The target was the Fe(2+)-requiring acireductone dioxygenase of a eukaryote, an enzyme of methionine salvage. Its site was a largely hydrophobic β-sheet face, bordered by charged residues and a strand available for backbone pairing.

Target sequence: MYISLDKEQIKIFFEEHLHLDDEIRYILDGSGYFDVRDKEDKWIRMYMEKGDMITLPAGIYHRFTLDENNYVKAMRLFVGEPVWTPYNRPADQFEARQKYVHSLAQTA

Starting minibinder, 93 residues: SDEERMERFLETLKKKGKKNGIDVKIDLNGSSEELAKSFREVRDQIAKKVKENKLSKWVTMFLLAYLVILAVHYVPNYDVKYNLGGYSVEIER

Computed backbone of the complex, before any changes:
């Protein structure tokens, strides 16, 4: 499986994107890196392994990459139909992105 | 350890459930079939509260997340396809 990850799947996961719905993600097994942007648009890298849970607000730009172990199994819980759609950056036209950016200004 | 983490998740589910009118009755010493039934009963309570508009989005998401994590851990081949009034759960392999 890990050697068999095709180049298109790796590209999709690593390319910076957002989703339009809120999500909880939990690492059931394995590990990897989640990168998110801080308020100054700088990457924050979070190493996640089995047992770790993260919330991903709608409109947050993020990306994912595997570590040297090249394996992850994750649960995703989200609002809406079971349709996962990444929107690669730039995606600032979406209301979800604009609301997320507005919420960051309120926490400063 | 995994087991300590699952015990903390169960405790959290019970506390947050009780705070929101959900009675979490799960006996980890039960058979896999009894456990699966218990997890489904809690799911149904959450679904009822969602239909009644008595749970916020994030409370619902966390309750479902803990429930599914526990169910997958304790019940072999647990059916994880939940659709509860606009919430979805998916497990990647």
């Amino acid at each position: 499986m890990y050697i068999s990850l095709d180049k298109e799947q790796i590209k999709i996961f690593f390319e910076e994107h957002l989703h339009l719905d809120d999500e909880i993600r939990y690492i059931l097994d394995g590990s990897g890196y989640f990168d998110v942007r801080d308020k100054e648009d700088k990457w924050i890298r979070m190493y996640m392994e089995k047992g770790d849970m993260i919330t991903l607000p709608a409109g947050i730009y993020h990306r994912f990459t595997l570590d040297e172990n090249n394996y992850v199994k994750a649960m995703r819980l989200f609002v809406g139909e079971p349709v996962w759609t990444p929107y690669n950056r730039p995606a600032d036209q979406f209301e979800a992105r604009q609301k997320y950016v507005h919420s960051l200004a309120q926490t400063a | 350890s995994d087991e300590e983490r699952m015990e903390r998740f169960l405790e959290t589910l019970k506390k947050k459930g009780k705070k929101n009118g959900i009675d979490v009755k799960i006996d980890l010493n039960g058979s896999s079939e009894e456990l699966a039934k218990s997890f489904r009963e809690v799911r149904d309570q959450i679904a009822k509260k969602v239909k009644e508009n008595k749970l916020s989005k994030w409370v619902t998401m966390f309750l479902l997340a803990y429930l599914v994590i526990l169910a997958v851990h304790y019940v072999p081949n647990y059916d994880v396809k939940y659709n509860l009034g606009g919430y979805s759960v998916e497990i990647e392999r």

The binder's third helix lay across target Ile24, Met53, Met75 and Leu77. Its C-terminal strand paired with target Ala74, Arg76 and Phe78, while its first helix reached target Tyr26, Lys50 and Gly51. All structures and effects came from computed predictions, not measurements. Each variant was made by editing the best binder so far, called the template, and was compared with it.

The Phe62Leu+Tyr87Phe variant was predicted to bind more weakly than the template. In the third helix, Phe62 had covered target Ile24, Met53 and Thr55, whereas the smaller leucine reached only Ile24. Binder position 87 still met target Val79, but binder Glu90 lost its salt bridge to target Arg76. Either loss may have mattered.

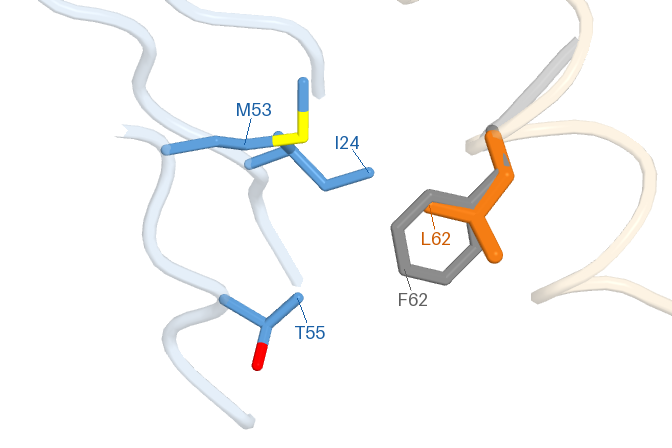
Phe62Leu is shown beside target Ile24, Met53 and Thr55, with the old side chain gray, the new one orange and target residues blue. Only one of the repeated predictions is pictured each time, with dashes for its possible hydrogen bonds; some don't hold up in repeat predictions, and the text doesn't count them.

Phe9Leu+Met61Ser+Val89Ile+Glu90Asn made the modelled interaction far weaker. Binder Met61 had stretched from the third helix across target residues including Ile24, Leu77 and Val79, and Glu90 had offset the charge of target Arg76. Serine and asparagine seemed poor substitutes, but the variant could not be placed reliably, leaving the cause uncertain.

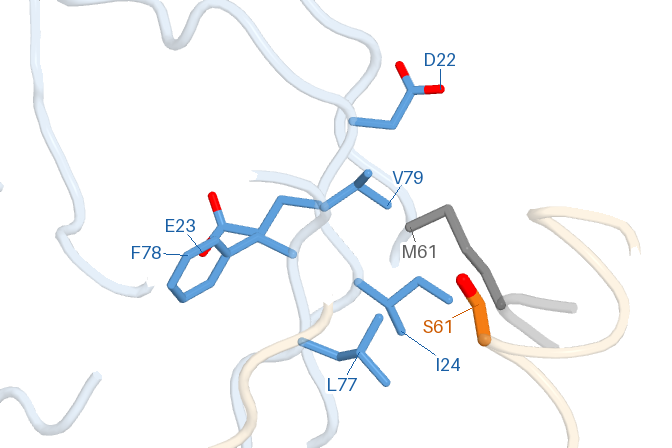
Met61Ser is shown among target Asp22, Glu23, Ile24, Leu77 and Val79.

Phe9Ile+Arg93Gln appeared to favor complex formation in the prediction, and this variant became the template. Arg93, at the binder's C terminus, had only grazed the target. Gln93 formed backbone hydrogen bonds with target Ile3 and Leu5 and rested against Lys73. In the first helix, Ile9 kept little of phenylalanine's contact with target Tyr26. Pairing with the target's N-terminal segment was thus the likelier source of the gain, although neither edit was tested alone.

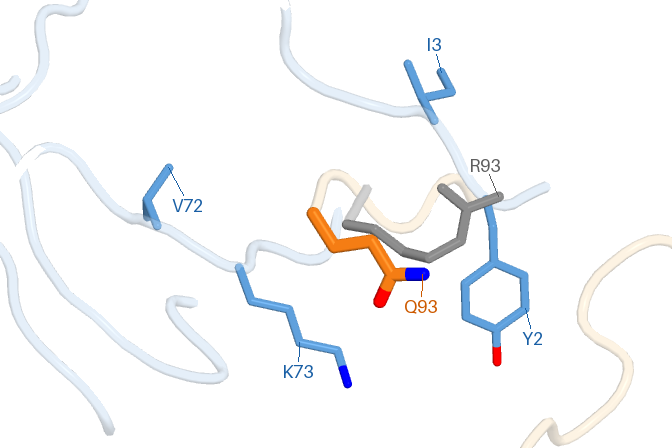
Arg93Gln is shown near target Tyr2, Ile3, Val72 and Lys73.

Arg5Phe was a large loss for predicted binding. Arginine in the first helix had lain against target Gly51, whereas phenylalanine only brushed Gly51 and Tyr26. A rigid ring perhaps suited this edge of the site less than a flexible, charged chain, though the contacts hardly explained so large an effect.

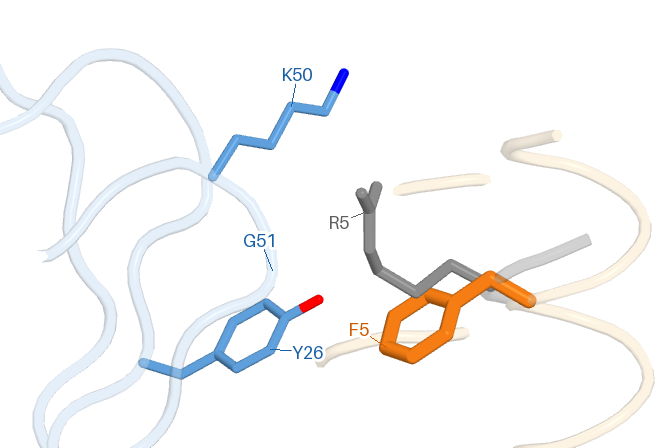
Arg5Phe is shown opposite target Tyr26, Lys50 and Gly51.

The Ser88Ala+Ile91Phe variant was expected to be a much weaker binder than the template. Both edits lay in the binder's strand. Alanine lacked the hydroxyl that had bonded to the backbone of target Gly80, and it also lost target Pro82. Phe91 preserved the backbone pairing but exchanged packing against target Lys73 for Met1. Its neighbors Glu92 and Gln93 each lost some packing, suggesting that the ring might have disturbed the strand's fit.

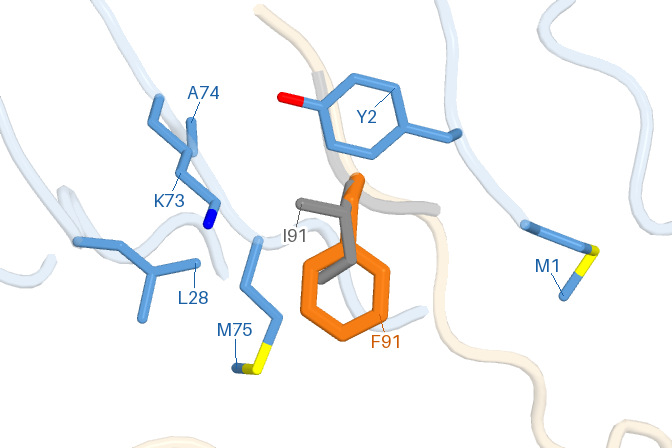
Ile91Phe is shown among target Met1, Tyr2, Leu28, Lys73 and Met75.

Asp2Trp weakened the computed interaction. Aspartate near the start of the first helix had formed a salt bridge with target Lys50, while tryptophan simply leaned on Lys50 and Gly51. Complementary charge was apparently worth more here than added bulk.

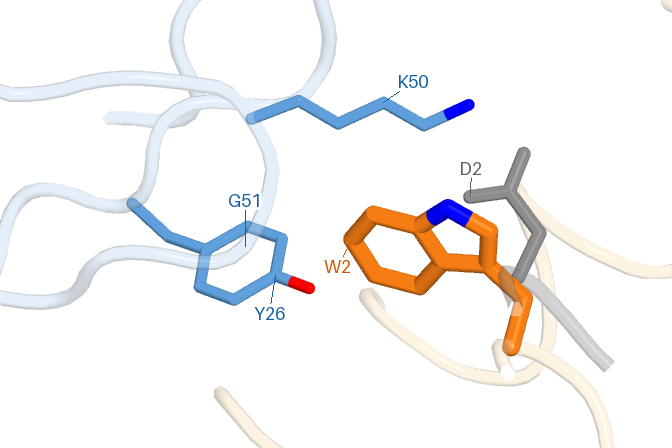
Asp2Trp is shown beside target Tyr26, Lys50 and Gly51.

Asn53Gly+Asn77Asp+Val89Ile+Gln93Arg was predicted to disfavor complex formation strongly. Binder loop positions 53 and 77 had little or no target contact before or after. In the strand, Ile89 gained packing against target Met75 but lost the backbone bond to Met1, and Arg93 gave up those to target Ile3 and Leu5. The result again suggested that pairing with the target's N terminus mattered.

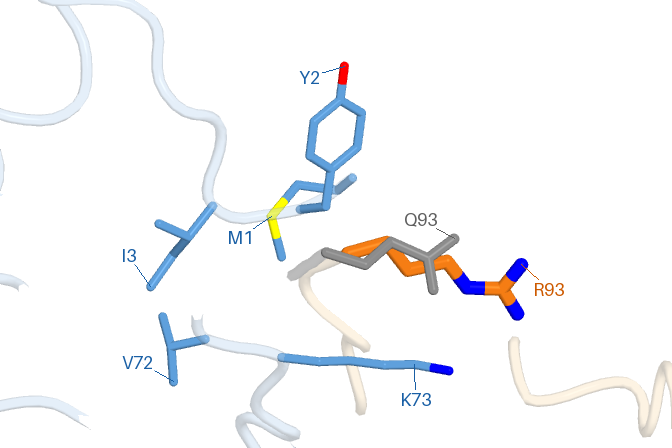
Gln93Arg is shown near target Ile3, Val72 and Lys73.

Lys57Asn+Ala65Trp+Ser88Met+Ile91Val amounted to a severe loss for modelled binding, and no dependable arrangement of the complex emerged. The edits removed the charge that had paired with target Asp22, put a large ring where alanine had fitted against target Ile24, and altered two contacting strand residues. Their separate costs could not be resolved.

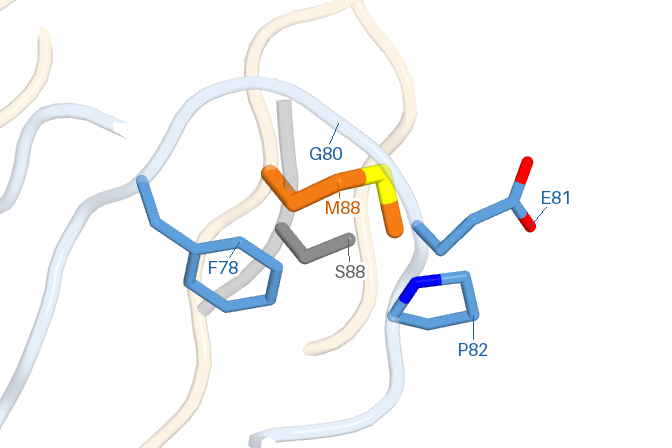
Ser88Met is shown alongside target Phe78, Gly80, Glu81 and Pro82.

The Phe62Tyr variant was predicted to bind about as well as the template, which was retained. Tyrosine kept contact with target Ile24 and Met53 but not Thr55. An aromatic ring over the two hydrophobic residues therefore seemed sufficient.

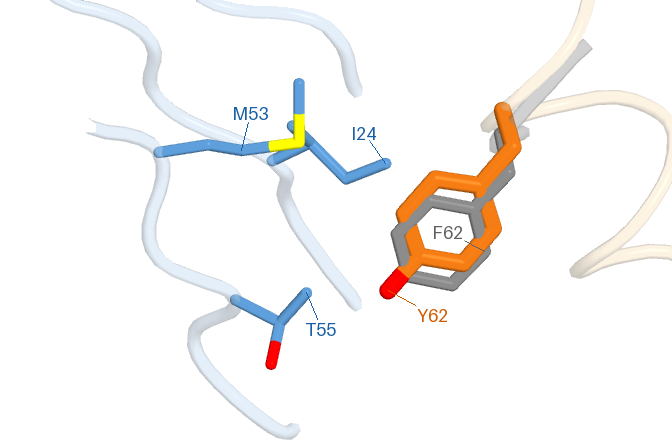
Phe62Tyr is shown with target Ile24, Met53 and Thr55.

Phe62Glu made the predicted interaction weaker. Glutamate lost target Met53 and Thr55 and scarcely reached Ile24. A carboxylate is costly to remove from water, so it probably made a poor cover for this nonpolar patch.

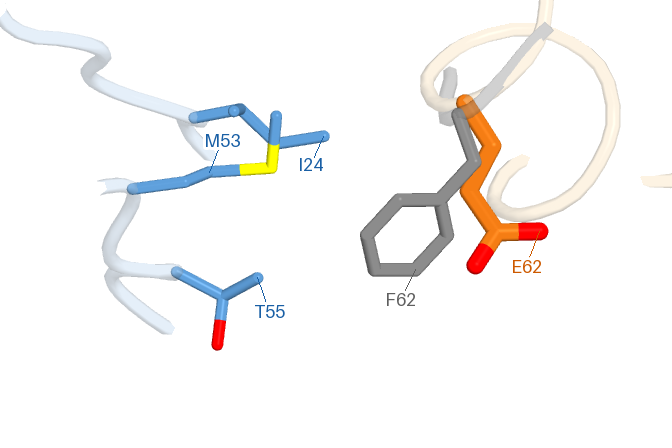
Phe62Glu is shown with target Ile24, Met53 and Thr55.

Glu92Ile favored complex formation in the model and was carried forward. This strand position kept its backbone bond to target Ala74 and its packing against Leu5, Phe13 and Arg76, but surrendered a salt bridge to Arg76. A hydrophobic side chain presumably suited the leucine and phenylalanine better, and β-branched residues also tend to stabilize strands.

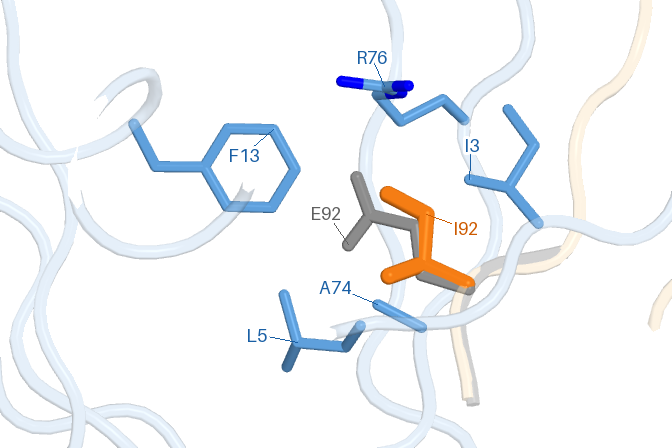
Glu92Ile is shown among target Leu5, Phe13, Ala74 and Arg76.

Val68Ala+His73Thr+Lys81Ser+Ser88Thr was a gain for predicted binding, and all four edits entered the template. In the third helix, Ala68 largely withdrew from target Met75 and Thr73 just reached target Leu28. Loop position 81 remained without steady contact. Thr88 held onto target Phe78 but lost serine's hydrogen bonds to the Gly80 and Glu81 backbone. Elsewhere, binder Val89 and Glu90 gained packing against target Met75 and Met1, respectively, while binder Lys57 and Met61 left target Val79. These mixed changes offered no clear explanation.

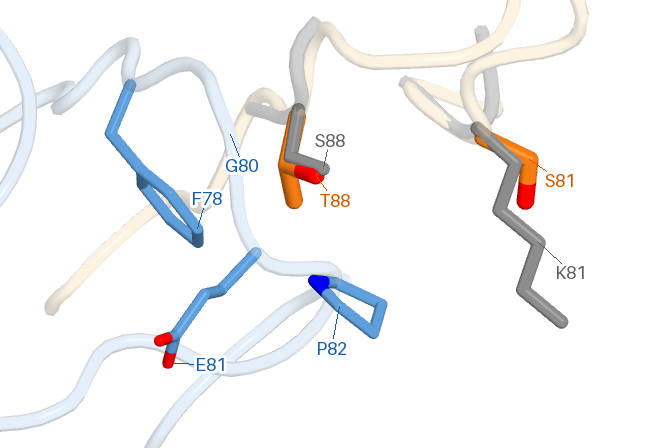
Ser88Thr+Lys81Ser is shown with target Phe78, Gly80, Glu81 and Pro82.

The Tyr78Arg variant was computed to bind more weakly than the new template. Tyr78, in a binder loop, had made a backbone hydrogen bond to target Tyr2, whereas arginine found no lasting partner. Binder Val80 also lost target Met1, so tyrosine may have helped position the loop.

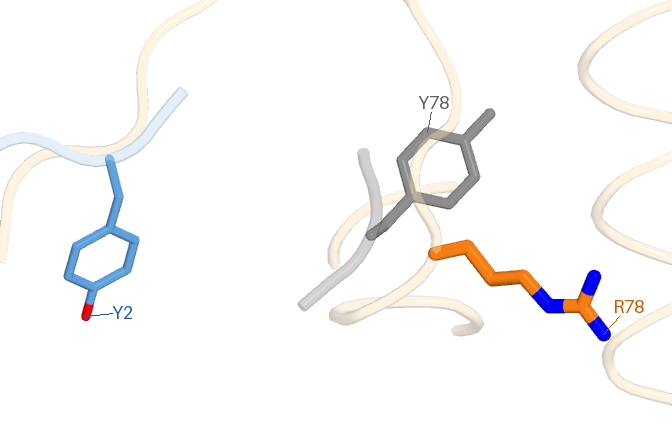
Tyr78Arg is shown near target Tyr2.

Ile9Ala+Ile69Val+Ile91Glu+Ile92Asn greatly weakened the predicted interaction and left the binder's placement uncertain. The first two edits shortened side chains that had met target Tyr26. The others put polar groups where the strand had covered target Leu28, Met75, Leu5 and Phe13. Lost hydrophobic packing was a plausible shared cause.

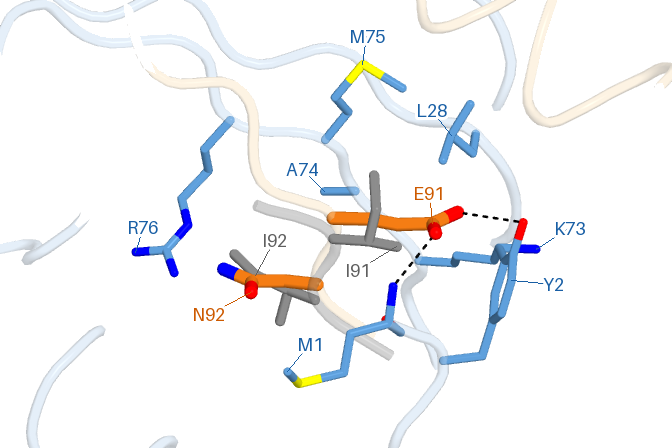
Ile91Glu+Ile92Asn is shown among target Tyr2, Leu28, Ala74, Met75 and Arg76.

Ile92Asp strongly disfavored complex formation in the prediction. Aspartate restored a salt bridge to target Arg76 but lost Leu5 and Phe13, and binder Tyr78, Val80 and Val89 lost contacts with the target's N terminus. Since both glutamate and isoleucine had reached the hydrophobic pair, that packing appeared more important than charge.

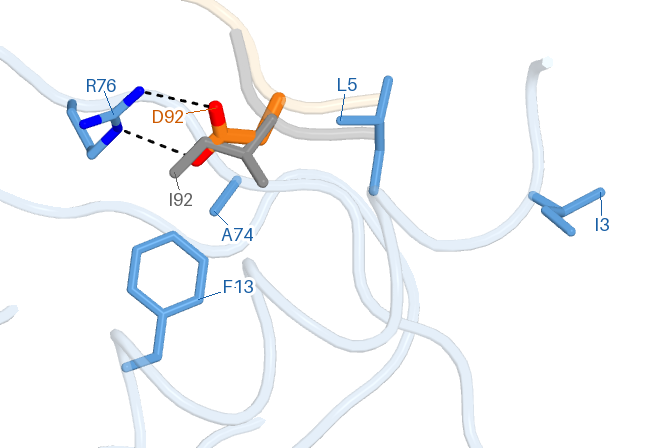
Ile92Asp is shown among target Leu5, Phe13, Ala74 and Arg76.

Met61Gln+Glu90Arg was a heavy loss for computed binding and yielded no trustworthy model of the complex. Glutamine added polarity where methionine had met target Ile24 and Leu77, and arginine reversed the charge facing target Arg76. Either or both could have been responsible.

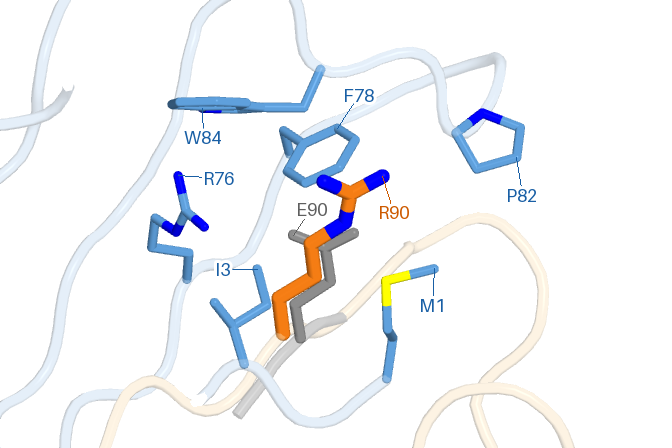
Glu90Arg is shown beside target Met1, Ile3, Arg76 and Phe78.

The Phe62Met+Gly86Tyr variant was predicted to be far weaker than the template. Met62 kept target Ile24 and Met53 but lost Thr55, and Tyr86 preserved the backbone bond to target Gly80. However, binder Leu64, Tyr78 and Val80 lost contacts. Replacing glycine may have strained the loop before the strand, though loss of the ring at position 62 could also have contributed.

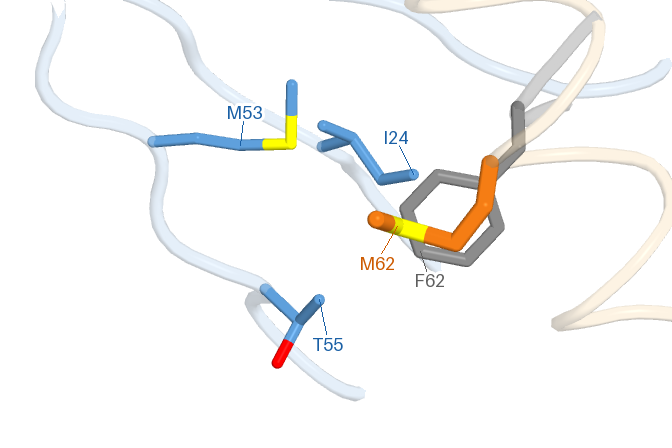
Phe62Met is shown with target Ile24, Met53 and Thr55.

The best design carried Phe9Ile+Val68Ala+His73Thr+Lys81Ser+Ser88Thr+Glu92Ile+Arg93Gln and was predicted to bind far better than the starting design, with a confidently modelled interface.

Final sequence: SDEERMERILETLKKKGKKNGIDVKIDLNGSSEELAKSFREVRDQIAKKVKENKLSKWVTMFLLAYLAILAVTYVPNYDVSYNLGGYTVEIIQ

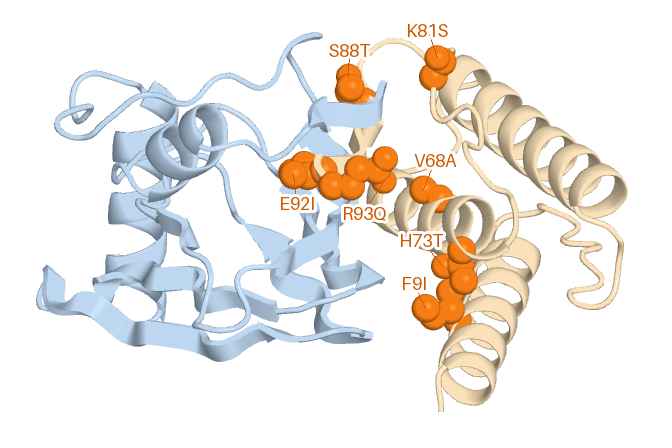
The final complex is shown with the target pale blue, the binder pale orange and side chains that differ from the start as orange spheres.

Overall, the predictions favored a binder strand that paired with both the target's Ala74 to Phe78 strand and its N-terminal segment. The preferred strand had acidic Glu90 facing target Arg76, branched hydrophobic residues at 91 and 92, and glutamine at 93. On the binder's third helix, the favored surface was nonpolar, with methionine at 61, a small residue at 65 and an aromatic ring at 62. Binder Asp2, Arg5 and Tyr78 were worth keeping at the margins. The evidence was firmest at positions 2, 5, 62, 78 and 92, where edits were tested singly. The predictions argued against aromatic replacements at 2 and 5, charged replacements at 62 and 78, and trading hydrophobic packing at 92 for a salt bridge.